# Mutating an antibody Fv against the head-to-tail stopper

The target is the head-to-tail stopper: MTFPAQFDVQYEKYRAGAKNAHGNAVDAWDPPVPRKVIGWGPPQSSQPEPKLAGHDREVVDIEVMVPPDWTSGHRDRITLPGEGITQQIGGVESTAGNPFGWVPGHIINVRRVDG

The starting Fv, numbered sequentially along each chain: VH: QVQLQESGPGLVAPSQSLSITCTVSGFSLARHIINWVRQPPGKGLEWLGMILRGGNVFYNSALKSRLSISKDNSKSQVFLKMNSLHTDDTARYYCARGGKYGMDYWGQGTTVTVSS VL: DIVLTQSPASLSASVGETVTITCRASGNIENGLAWYQQKQGKSPQLLVYYASNLADGVPSRFSGSGSGTQYSLKINSLQPDDFGSYYCQHYYDGITFGGGTKLEIK

The two are predicted to dock like this:
């Protein structure tokens, strides 16, 4: 009777402080590794307003439901089957008192990455 | 405003299959979870399963082998199918919206009697 | 699997009395518990979520409490409309209902 984390995704940890050959800061990610999630879907809302997240108030395209022991951070990448590459906005949200809210434990807010 | 309504066969023979449709209005099926719950006559509530906003499905482990839940967001309909019926499957069957914190809106229920 | 045990199974009380219904979980459910009211011949209605928060439109004479494995629903100053069946439900690591408590008019 548990909500299994049974859906495989590809996860890439963002590497802060990466530099190119000229010593300039660049965005870099670790190689993809498989991880398991509970599910994903559009943000829950009683109205058609966009969900915003993170310091820069980015539009959330998808909420990813993750198990309680999940760790990840801002700008990490998650490739979701059928949705392509997404990037995490802000930190992991705890949904304390709402294992169905609609996830057991935690939500990651992500936006789609073109390309 | 928010409404859910179940429609089912009423009487079904043992060993046959049950199909129930939950039609919803007043909210987006794509943005909410739907639960199925049944209640045998004079008995308590039993959770059967749920379909998440994105279509992932979770089932009561005791019934999983006989259950199938699906939906059609464009028709605002959720479907429950149960195979290999027994007389013990006689119950009122409900669909209920999973709100932010629980099952906040319920249909009226539809009674299914499994009898030869 | 976590099992919910409600007590009492039935209860008779008069209008104006205060009653308490209990729900015991076989393992820690960390306040992942809801309460529902079902009046005779009607669908269940949500009363309480996350152990202690009242759902919209529920009178303040209802209150939920508890933690860990022990939870309670208290109804102060019973009204005629409060008679019916009450169910707890956990959603911590799955979904299960308690066996129910029937509250009857004395």
């Amino acid at each position: 009777m548990t909500f299994p984390a049974q859906f495989d995704v590809q996860y890439e940890k963002y590497r802060a402080g990466a530099k190119n050959a000229h010593g300039n800061a660049v965005d870099a990610w670790d190689p993809p590794v498989p991880r398991k999630v509970i599910g994903w879907g559009p943000p829950q809302s009683s109205q058609p307003e966009p969900k915003l997240a993170g310091h820069d108030r980015e539009v959330v395209d998808i909420e990813v439901m993750v198990p309680p022991d999940w760790t990840s951070g801002h700008r990490d990448r998650i490739t979701l089957p059928g949705e392509g590459i997404t990037q995490q906005i802000g930190g992991v949200e705890s949904t304390a008192g709402n294992p169905f809210g609609w996830v057991p434990g935690h939500i990651i807010n992500v936006r789609r990455v073109d390309g | 405003q928010v409404q859910l309504q179940e429609s089912g066969p009423g009487l079904v023979a043992p060993s046959q299959s049950l199909s129930i449709t939950c039609t919803v209005s007043g909210f987006s099926l794509a943005r909410h979870i739907i639960n199925w719950v049944r209640q045998p006559p004079g008995k308590g509530l039993e959770w059967l399963g749920m379909i998440l906003r994105g279509g992932n499905v979770f089932y009561n482990s005791a019934l999983k082998s006989r259950l199938s839940i699906s939906k059609d967001n464009s028709k605002s309909q959720v479907f429950l199918k149960m195979n290999s019926l027994h007389t013990d499957d006689t119950a009122r069957y409900y669909c209920a919206r999973g709100g932010k914190y629980g099952m906040d809106y319920w249909g009226q229920g539809t009674t299914v009697t499994v009898s030869s | 699997d976590i099992v919910l045990t409600q007590s009492p199974a039935s209860l008779s009380a008069s209008v104006g009395e205060t009653v308490t219904i209990t729900c015991r979980a076989s393992g820690n459910i960390e306040n992942g518990l809801a309460w529902y009211q079902q009046k005779q011949g009607k669908s269940p209605q949500l009363l309480v979520y996350y152990a202690s928060n009242l759902a919209d439109g529920v009178p303040s004479r209802f209150s939920g409490s508890g933690s860990g494995t022990q939870y309670s629903l208290k109804i102060n100053s019973l009204q005629p409309d409060d008679f019916g069946s009450y169910y707890c439900q956990h959603y911590y690591d799955g979904i299960t209902f308690g066996g129910g408590t029937k509250l009857e008019i004395k």

All structures and binding effects here are computed estimates that only experiments could confirm.

## The heavy-chain loops and their neighbours

Candidate 1 combines heavy-chain G54D in CDR-H2 with light-chain G94R in CDR-L3. Following these mutations, the Fv is predicted to bind far more weakly than the starting design, which remains the incumbent. Heavy-chain G54 grazes target W40 and G41, and light-chain G94 grazes target M1, T2 and F3. With both replaced, the Fv has no reliable placement on the target. Charged side chains may be hard to fit where glycines approach so closely, but the loss cannot be assigned to either mutation.

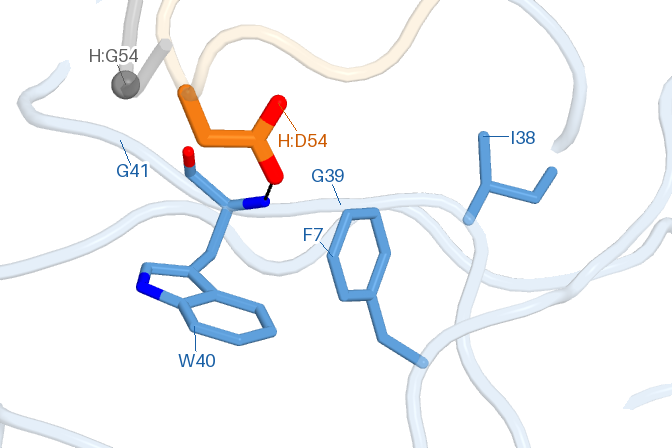
Heavy-chain G54D near target G39, W40 and G41, with the old side chain in gray, the new one in orange and target residues in blue. Dashes in these pictures mark polar contacts in a single prediction; some don't hold up in repeat predictions, and the text doesn't count them.

Candidate 2, heavy-chain G54Y, yields a looser binder in the prediction and is dropped. The glycine's light contact with target W40 and G41 gives way to an uncertain binding geometry. Tyrosine is uncharged, so this result suggests that bulk alone can cause trouble at this point in CDR-H2.

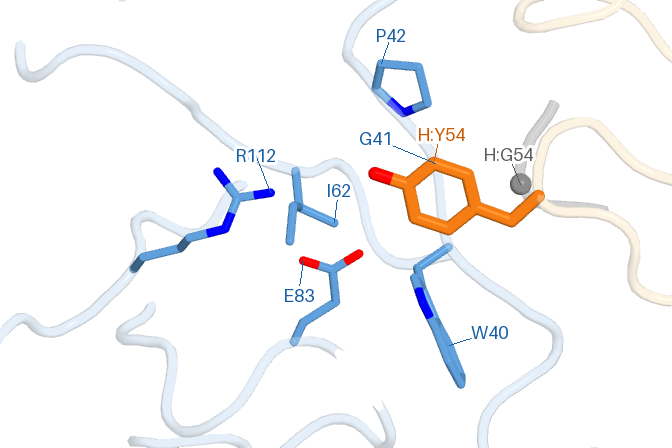
Heavy-chain G54Y with target W40, G41 and P42.

Candidate 3 pairs heavy-chain M50L in CDR-H2 with heavy-chain K100L in CDR-H3. The expected effect on affinity is detrimental, and neither is kept. In the incumbent, heavy-chain M50 rests against target F3 and F100, while heavy-chain K100 makes a backbone hydrogen bond to target N98. The mutant complex is too uncertain to show what the leucines do. A branched leucine may fit the aromatic rings less well than flexible methionine, though either mutation could be responsible.

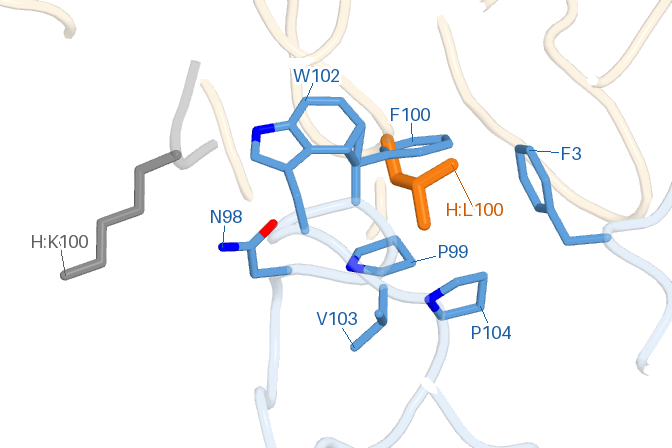
Heavy-chain K100L, laid onto the earlier design's pose, with target N98, P99 and F100.

Candidate 4, the heavy-chain I33W mutant in CDR-H1, is expected to bind less avidly than the incumbent. The isoleucine only brushes target F100 and W102, and the tryptophan version settles into no dependable pose. Light contact need not mean spare room, and the indole may simply be too large. Isoleucine stays.

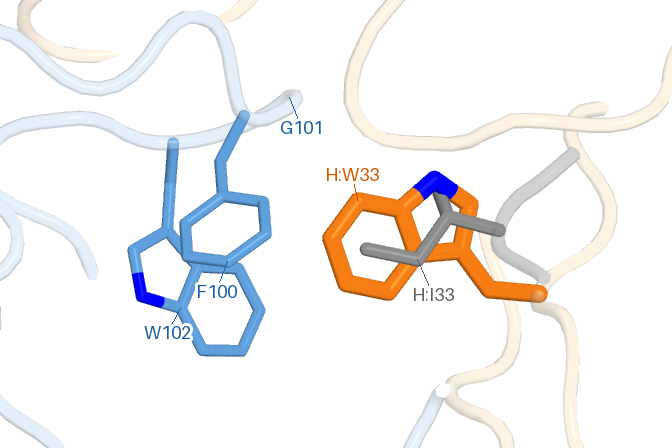
Heavy-chain I33W with target F100, G101 and W102.

## The CDR3 loops

Candidate 5 carries light-chain Y91T in CDR-L3, and its computed interface is likely worse than the incumbent's. The tyrosine lies against target P99 and F100, whereas threonine's contacts cannot be established. A small, polar side chain is plausibly a poor partner for this hydrophobic stretch of the target. The mutation is dropped.

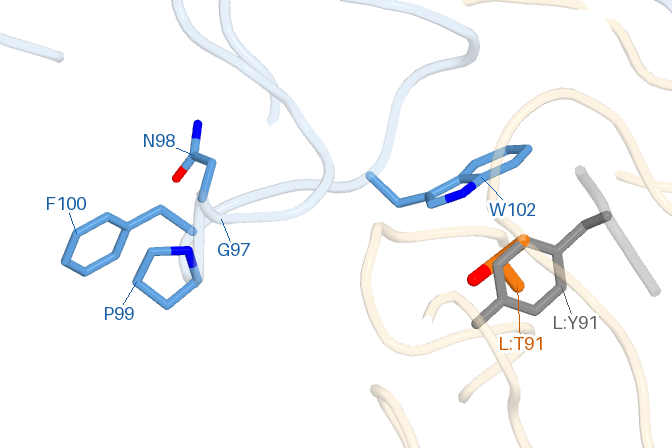
Light-chain Y91T with target P99, F100 and W102.

Candidate 6 is heavy-chain G102D in CDR-H3. Following this mutation, the Fv is predicted to bind more weakly, so the glycine stays. It has no persistent contact with the target, and the aspartate version cannot be placed with confidence. The contacts therefore do not explain the loss, although a side chain here could restrict the loop's shape or bury a charge.

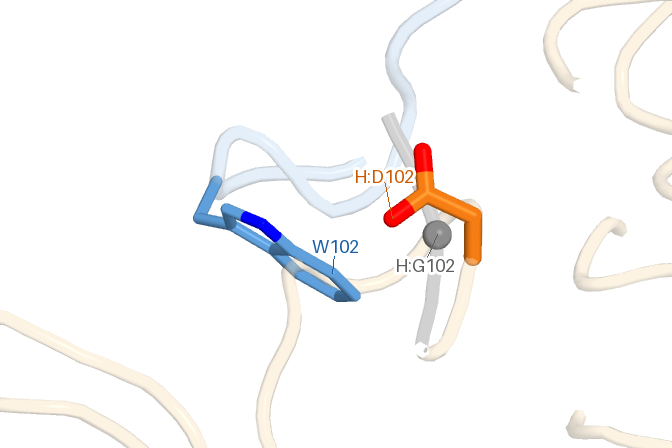
Heavy-chain G102D, laid onto the earlier design's pose, with target W102.

## The heavy chain along target F7 and I38 to S45

Candidate 7, heavy-chain R53F in CDR-H2, is modelled as a looser binder and is not kept. The arginine forms a salt bridge with target E63, hydrogen-bonds to the backbone of target P42, and both leans on and hydrogen-bonds to target Q44. No trustworthy pose emerges with phenylalanine. Its ring offers neither a positive charge nor hydrogen-bond donors, so losing that polar network is the likely cause.

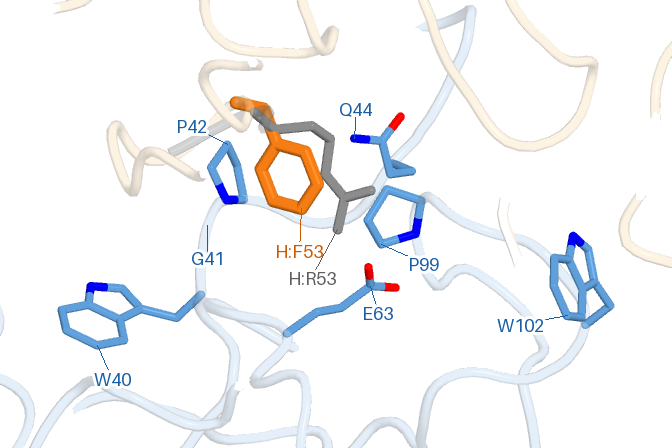
Heavy-chain R53F with target P42, Q44 and E63.

For candidate 8, heavy-chain H32Y in CDR-H1, little or no effect on affinity is expected. The histidine skims target Q44, while the tyrosine reaches the backbone of target S45 with a hydrogen bond. Elsewhere, light-chain Y91 and I95 gain packing against target W102, and light-chain D93 loses its packing against target T2. These changes may offset one another, or the new bond may merely replace one to water. The incumbent stands.

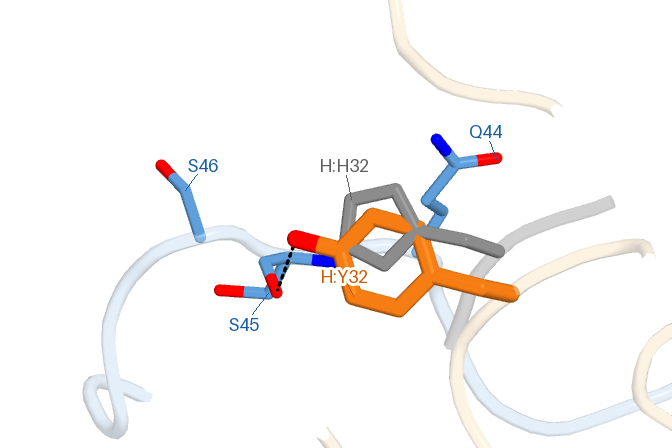
Heavy-chain H32Y with target Q44, S45 and S46.

Candidate 9, the heavy-chain N56R mutant in CDR-H2, is predicted to bind less avidly than the incumbent and is set aside. The asparagine sits against target F7, and with arginine the binding mode becomes unclear. The site may not accommodate so long a side chain, or may offer nothing to balance its charge.

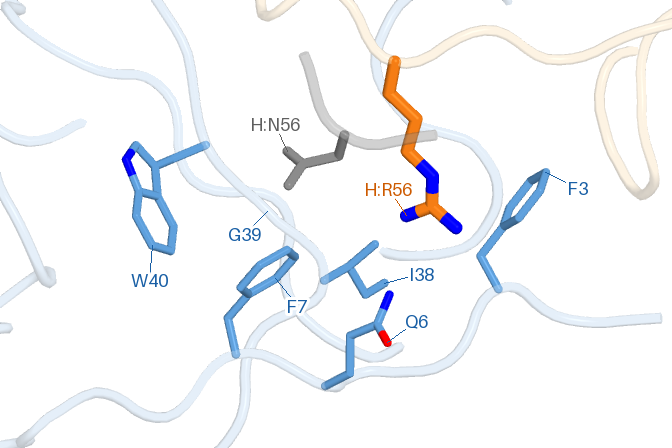
Heavy-chain N56R with target F7, I38, G39 and W40.

Candidate 10 carries heavy-chain G98S in CDR-H3, and its modelled interface is likely about equal to the incumbent's. A glancing contact with target Q44 becomes a glancing contact with target F100. Heavy-chain F58 picks up target Q6 and light-chain Y92 picks up target M1, while light-chain D93 stops packing against target T2. Serine seems to be tolerated without adding much, and it is not carried forward.

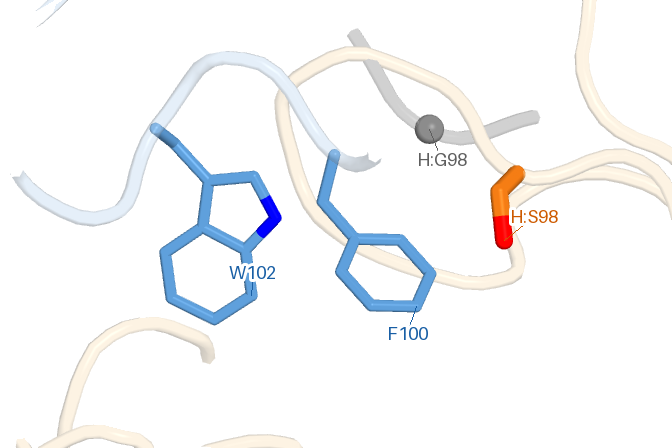
Heavy-chain G98S with target F100 and W102.

Candidate 11 is heavy-chain R31K in CDR-H1. Following this mutation, the Fv is expected to bind about as strongly as before. The arginine hydrogen-bonds to the backbone of target P43, whereas the lysine only grazes target Q44 and S45. Packing between light-chain D93 and target T2 is lost again. Neither lost contact appears essential, and the starting design remains the incumbent.

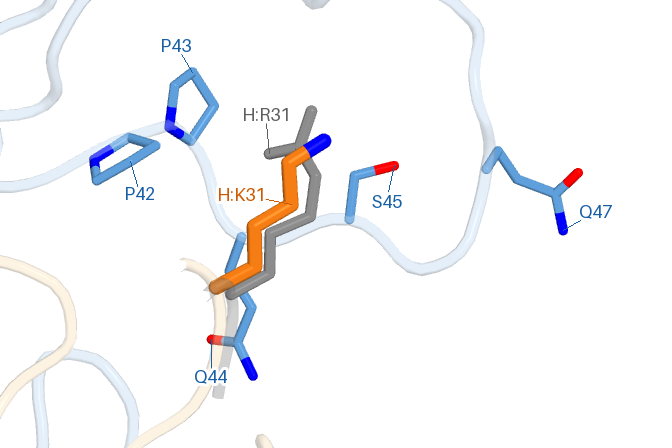
Heavy-chain R31K with target P43, Q44 and S45.

Candidate 12, heavy-chain N56Q, yields a tighter binder in the prediction. Glutamine keeps the asparagine's contact with target F7, adds packing against target G39 and W40, and hydrogen-bonds to the backbone of target W40. The extra methylene apparently brings a neutral amide within reach of the target strand. Since arginine fares worse here, length alone seems insufficient. This candidate becomes the incumbent.

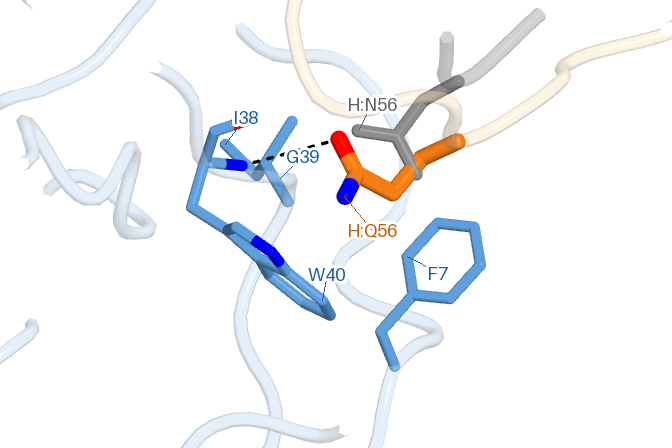
Heavy-chain N56Q with target F7, G39 and W40.

For candidate 13, heavy-chain G54Q, the predicted effect on affinity is detrimental. In the new incumbent, the glycine's backbone hydrogen-bonds to the backbone of target W40. Glutamine trades that bond for packing against target W40 and G41, and nearby heavy-chain Q56 loses both its hydrogen bond and its packing with target W40. Together with the tyrosine result, this suggests that glycine lets CDR-H2 lie close along the strand. The mutation is dropped.

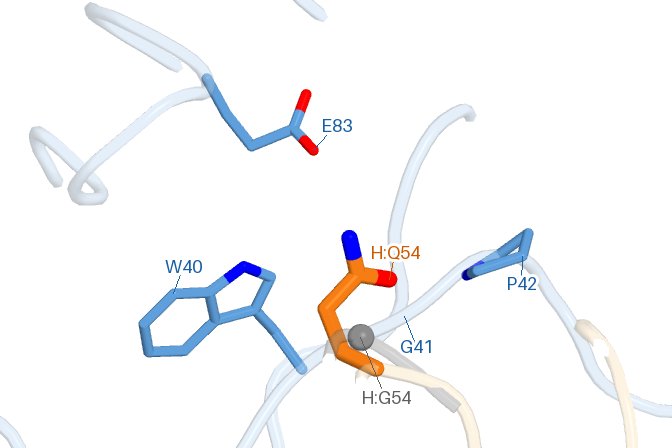
Heavy-chain G54Q with target W40, G41 and P42.

Candidate 14, the heavy-chain F58Y mutant in CDR-H2, is expected to bind more avidly than the incumbent. The phenylalanine nestles among target F3, P4, Q6 and F7. Tyrosine retains packing with target F3, Q6 and F7 and adds hydrogen bonds to the backbones of target P4 and I38. Its hydroxyl probably satisfies polar backbone groups at the edge of a site that already suits a ring. The incumbent now carries heavy-chain N56Q and F58Y.

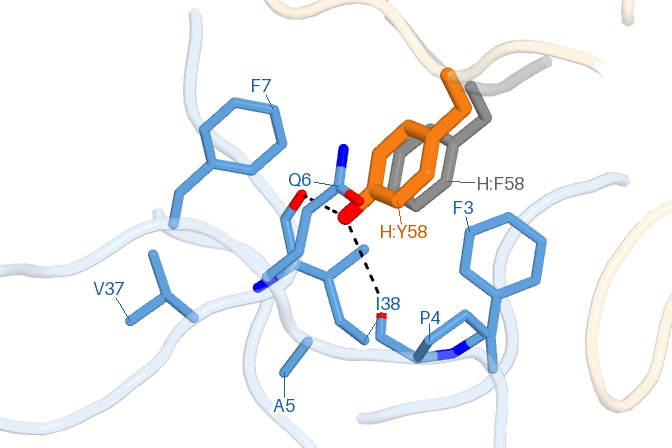
Heavy-chain F58Y with target F3, P4, Q6, F7 and I38.

## Around the target loop from F100 to P104

Candidate 15 carries light-chain Y91V, and its computed interface is likely better than the incumbent's. The tyrosine at this stage packs against target F100, while valine engages target F100, W102 and V103. A compact hydrophobic side chain may let this loop settle more closely. Valine resembles threonine in shape but has a methyl in place of the hydroxyl, which could explain their opposite outcomes, although threonine was tried before the heavy-chain changes. The mutation joins the incumbent.

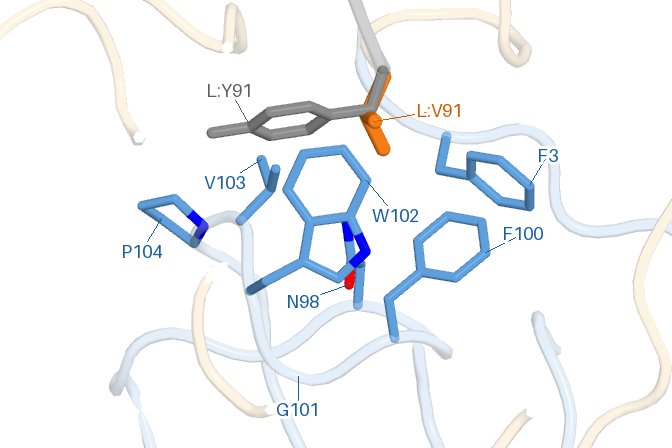
Light-chain Y91V with target F100, W102 and V103.

Candidate 16 combines heavy-chain G102D with light-chain G32A in CDR-L1. Following these mutations, the Fv is predicted to bind more weakly, and neither is kept. Heavy-chain G102 brushes target W102 and light-chain G32 brushes target V103, but neither replacement holds a lasting contact. Light-chain V91 also loses target V103, and light-chain Y92 loses a hydrogen bond to the backbone of target M1. The aspartate is the likelier cause, given its result alone in candidate 6, while the alanine's own effect is unknown.

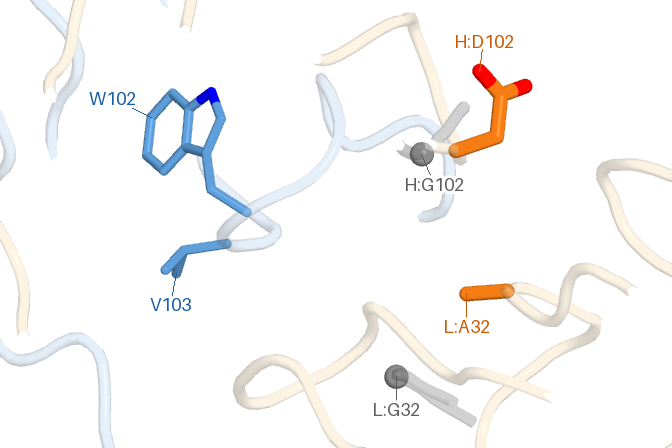
Heavy-chain G102D and light-chain G32A with target W102 and V103.

Candidate 17 applies heavy-chain V57I in CDR-H2 and light-chain G32Y, and is predicted to yield a tighter binder. Heavy-chain V57 grazes target F7, and isoleucine likewise only grazes target Q6 and F7. At light-chain position 32, the glycine's faint contact with target V103 gives way to a tyrosine resting against target P104. Aromatic rings often pair well with proline, making this a plausible source of the gain, but neither mutation is tested alone. Both are kept.

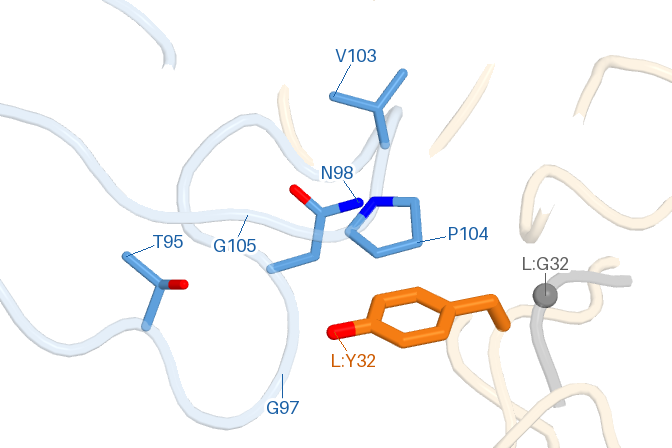
Light-chain G32Y with target V103, P104 and G105.

## The whole interface

Candidate 17 is the best design overall, carrying heavy-chain N56Q, V57I and F58Y with light-chain G32Y and Y91V. It is predicted to bind far better than the starting Fv, and its interface is modelled with confidence.

Its sequence: VH: QVQLQESGPGLVAPSQSLSITCTVSGFSLARHIINWVRQPPGKGLEWLGMILRGGQIYYNSALKSRLSISKDNSKSQVFLKMNSLHTDDTARYYCARGGKYGMDYWGQGTTVTVSS VL: DIVLTQSPASLSASVGETVTITCRASGNIENYLAWYQQKQGKSPQLLVYYASNLADGVPSRFSGSGSGTQYSLKINSLQPDDFGSYYCQHVYDGITFGGGTKLEIK

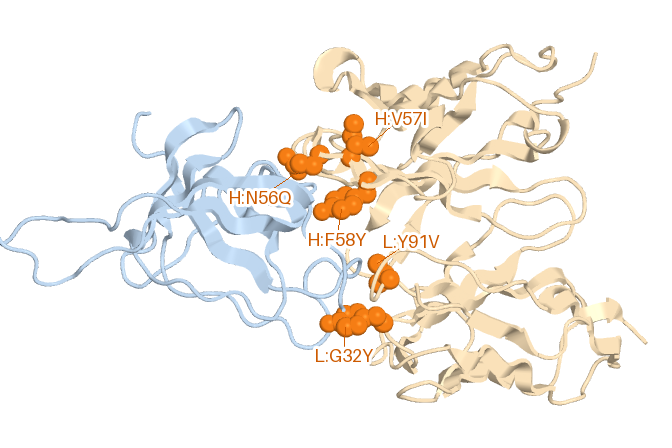
The whole final complex, with the target in pale blue, the binder in pale orange and side chains that differ from the start as orange spheres.

The predictions favor a CDR-H2 that lies close to the target strand from I38 to G41 and hydrogen-bonds to its backbone. That means glycine at heavy-chain 54 and glutamine's neutral amide at heavy-chain 56, both bonding to target W40. Tyrosine at heavy-chain 58 combines ring packing against target F3 and F7 with bonds to target P4 and I38. Arginine at heavy-chain 53 supplies the charge and donors for target E63 and Q44.

They also favor hydrophobic packing around the target loop from F100 to P104. In the final model, target W102 is surrounded by heavy-chain N35, M50 and M103 and light-chain Q89, V91 and I95, while the backbones of heavy-chain K100 and G102 bond to target G101. Light-chain 91 does best with compact, nonpolar valine. A ring at light-chain 32 reaches target P104, though its benefit is seen only alongside heavy-chain V57I.

The predictions argue against bulk at heavy-chain 54, tryptophan at heavy-chain 33, phenylalanine at heavy-chain 53, arginine at heavy-chain 56, aspartate at heavy-chain 102 and threonine at light-chain 91. The mutations tried at heavy-chain 31, 32 and 98 make little difference. The gains that can be traced to a single mutation all preserve an existing contact and extend it to neighbouring target residues.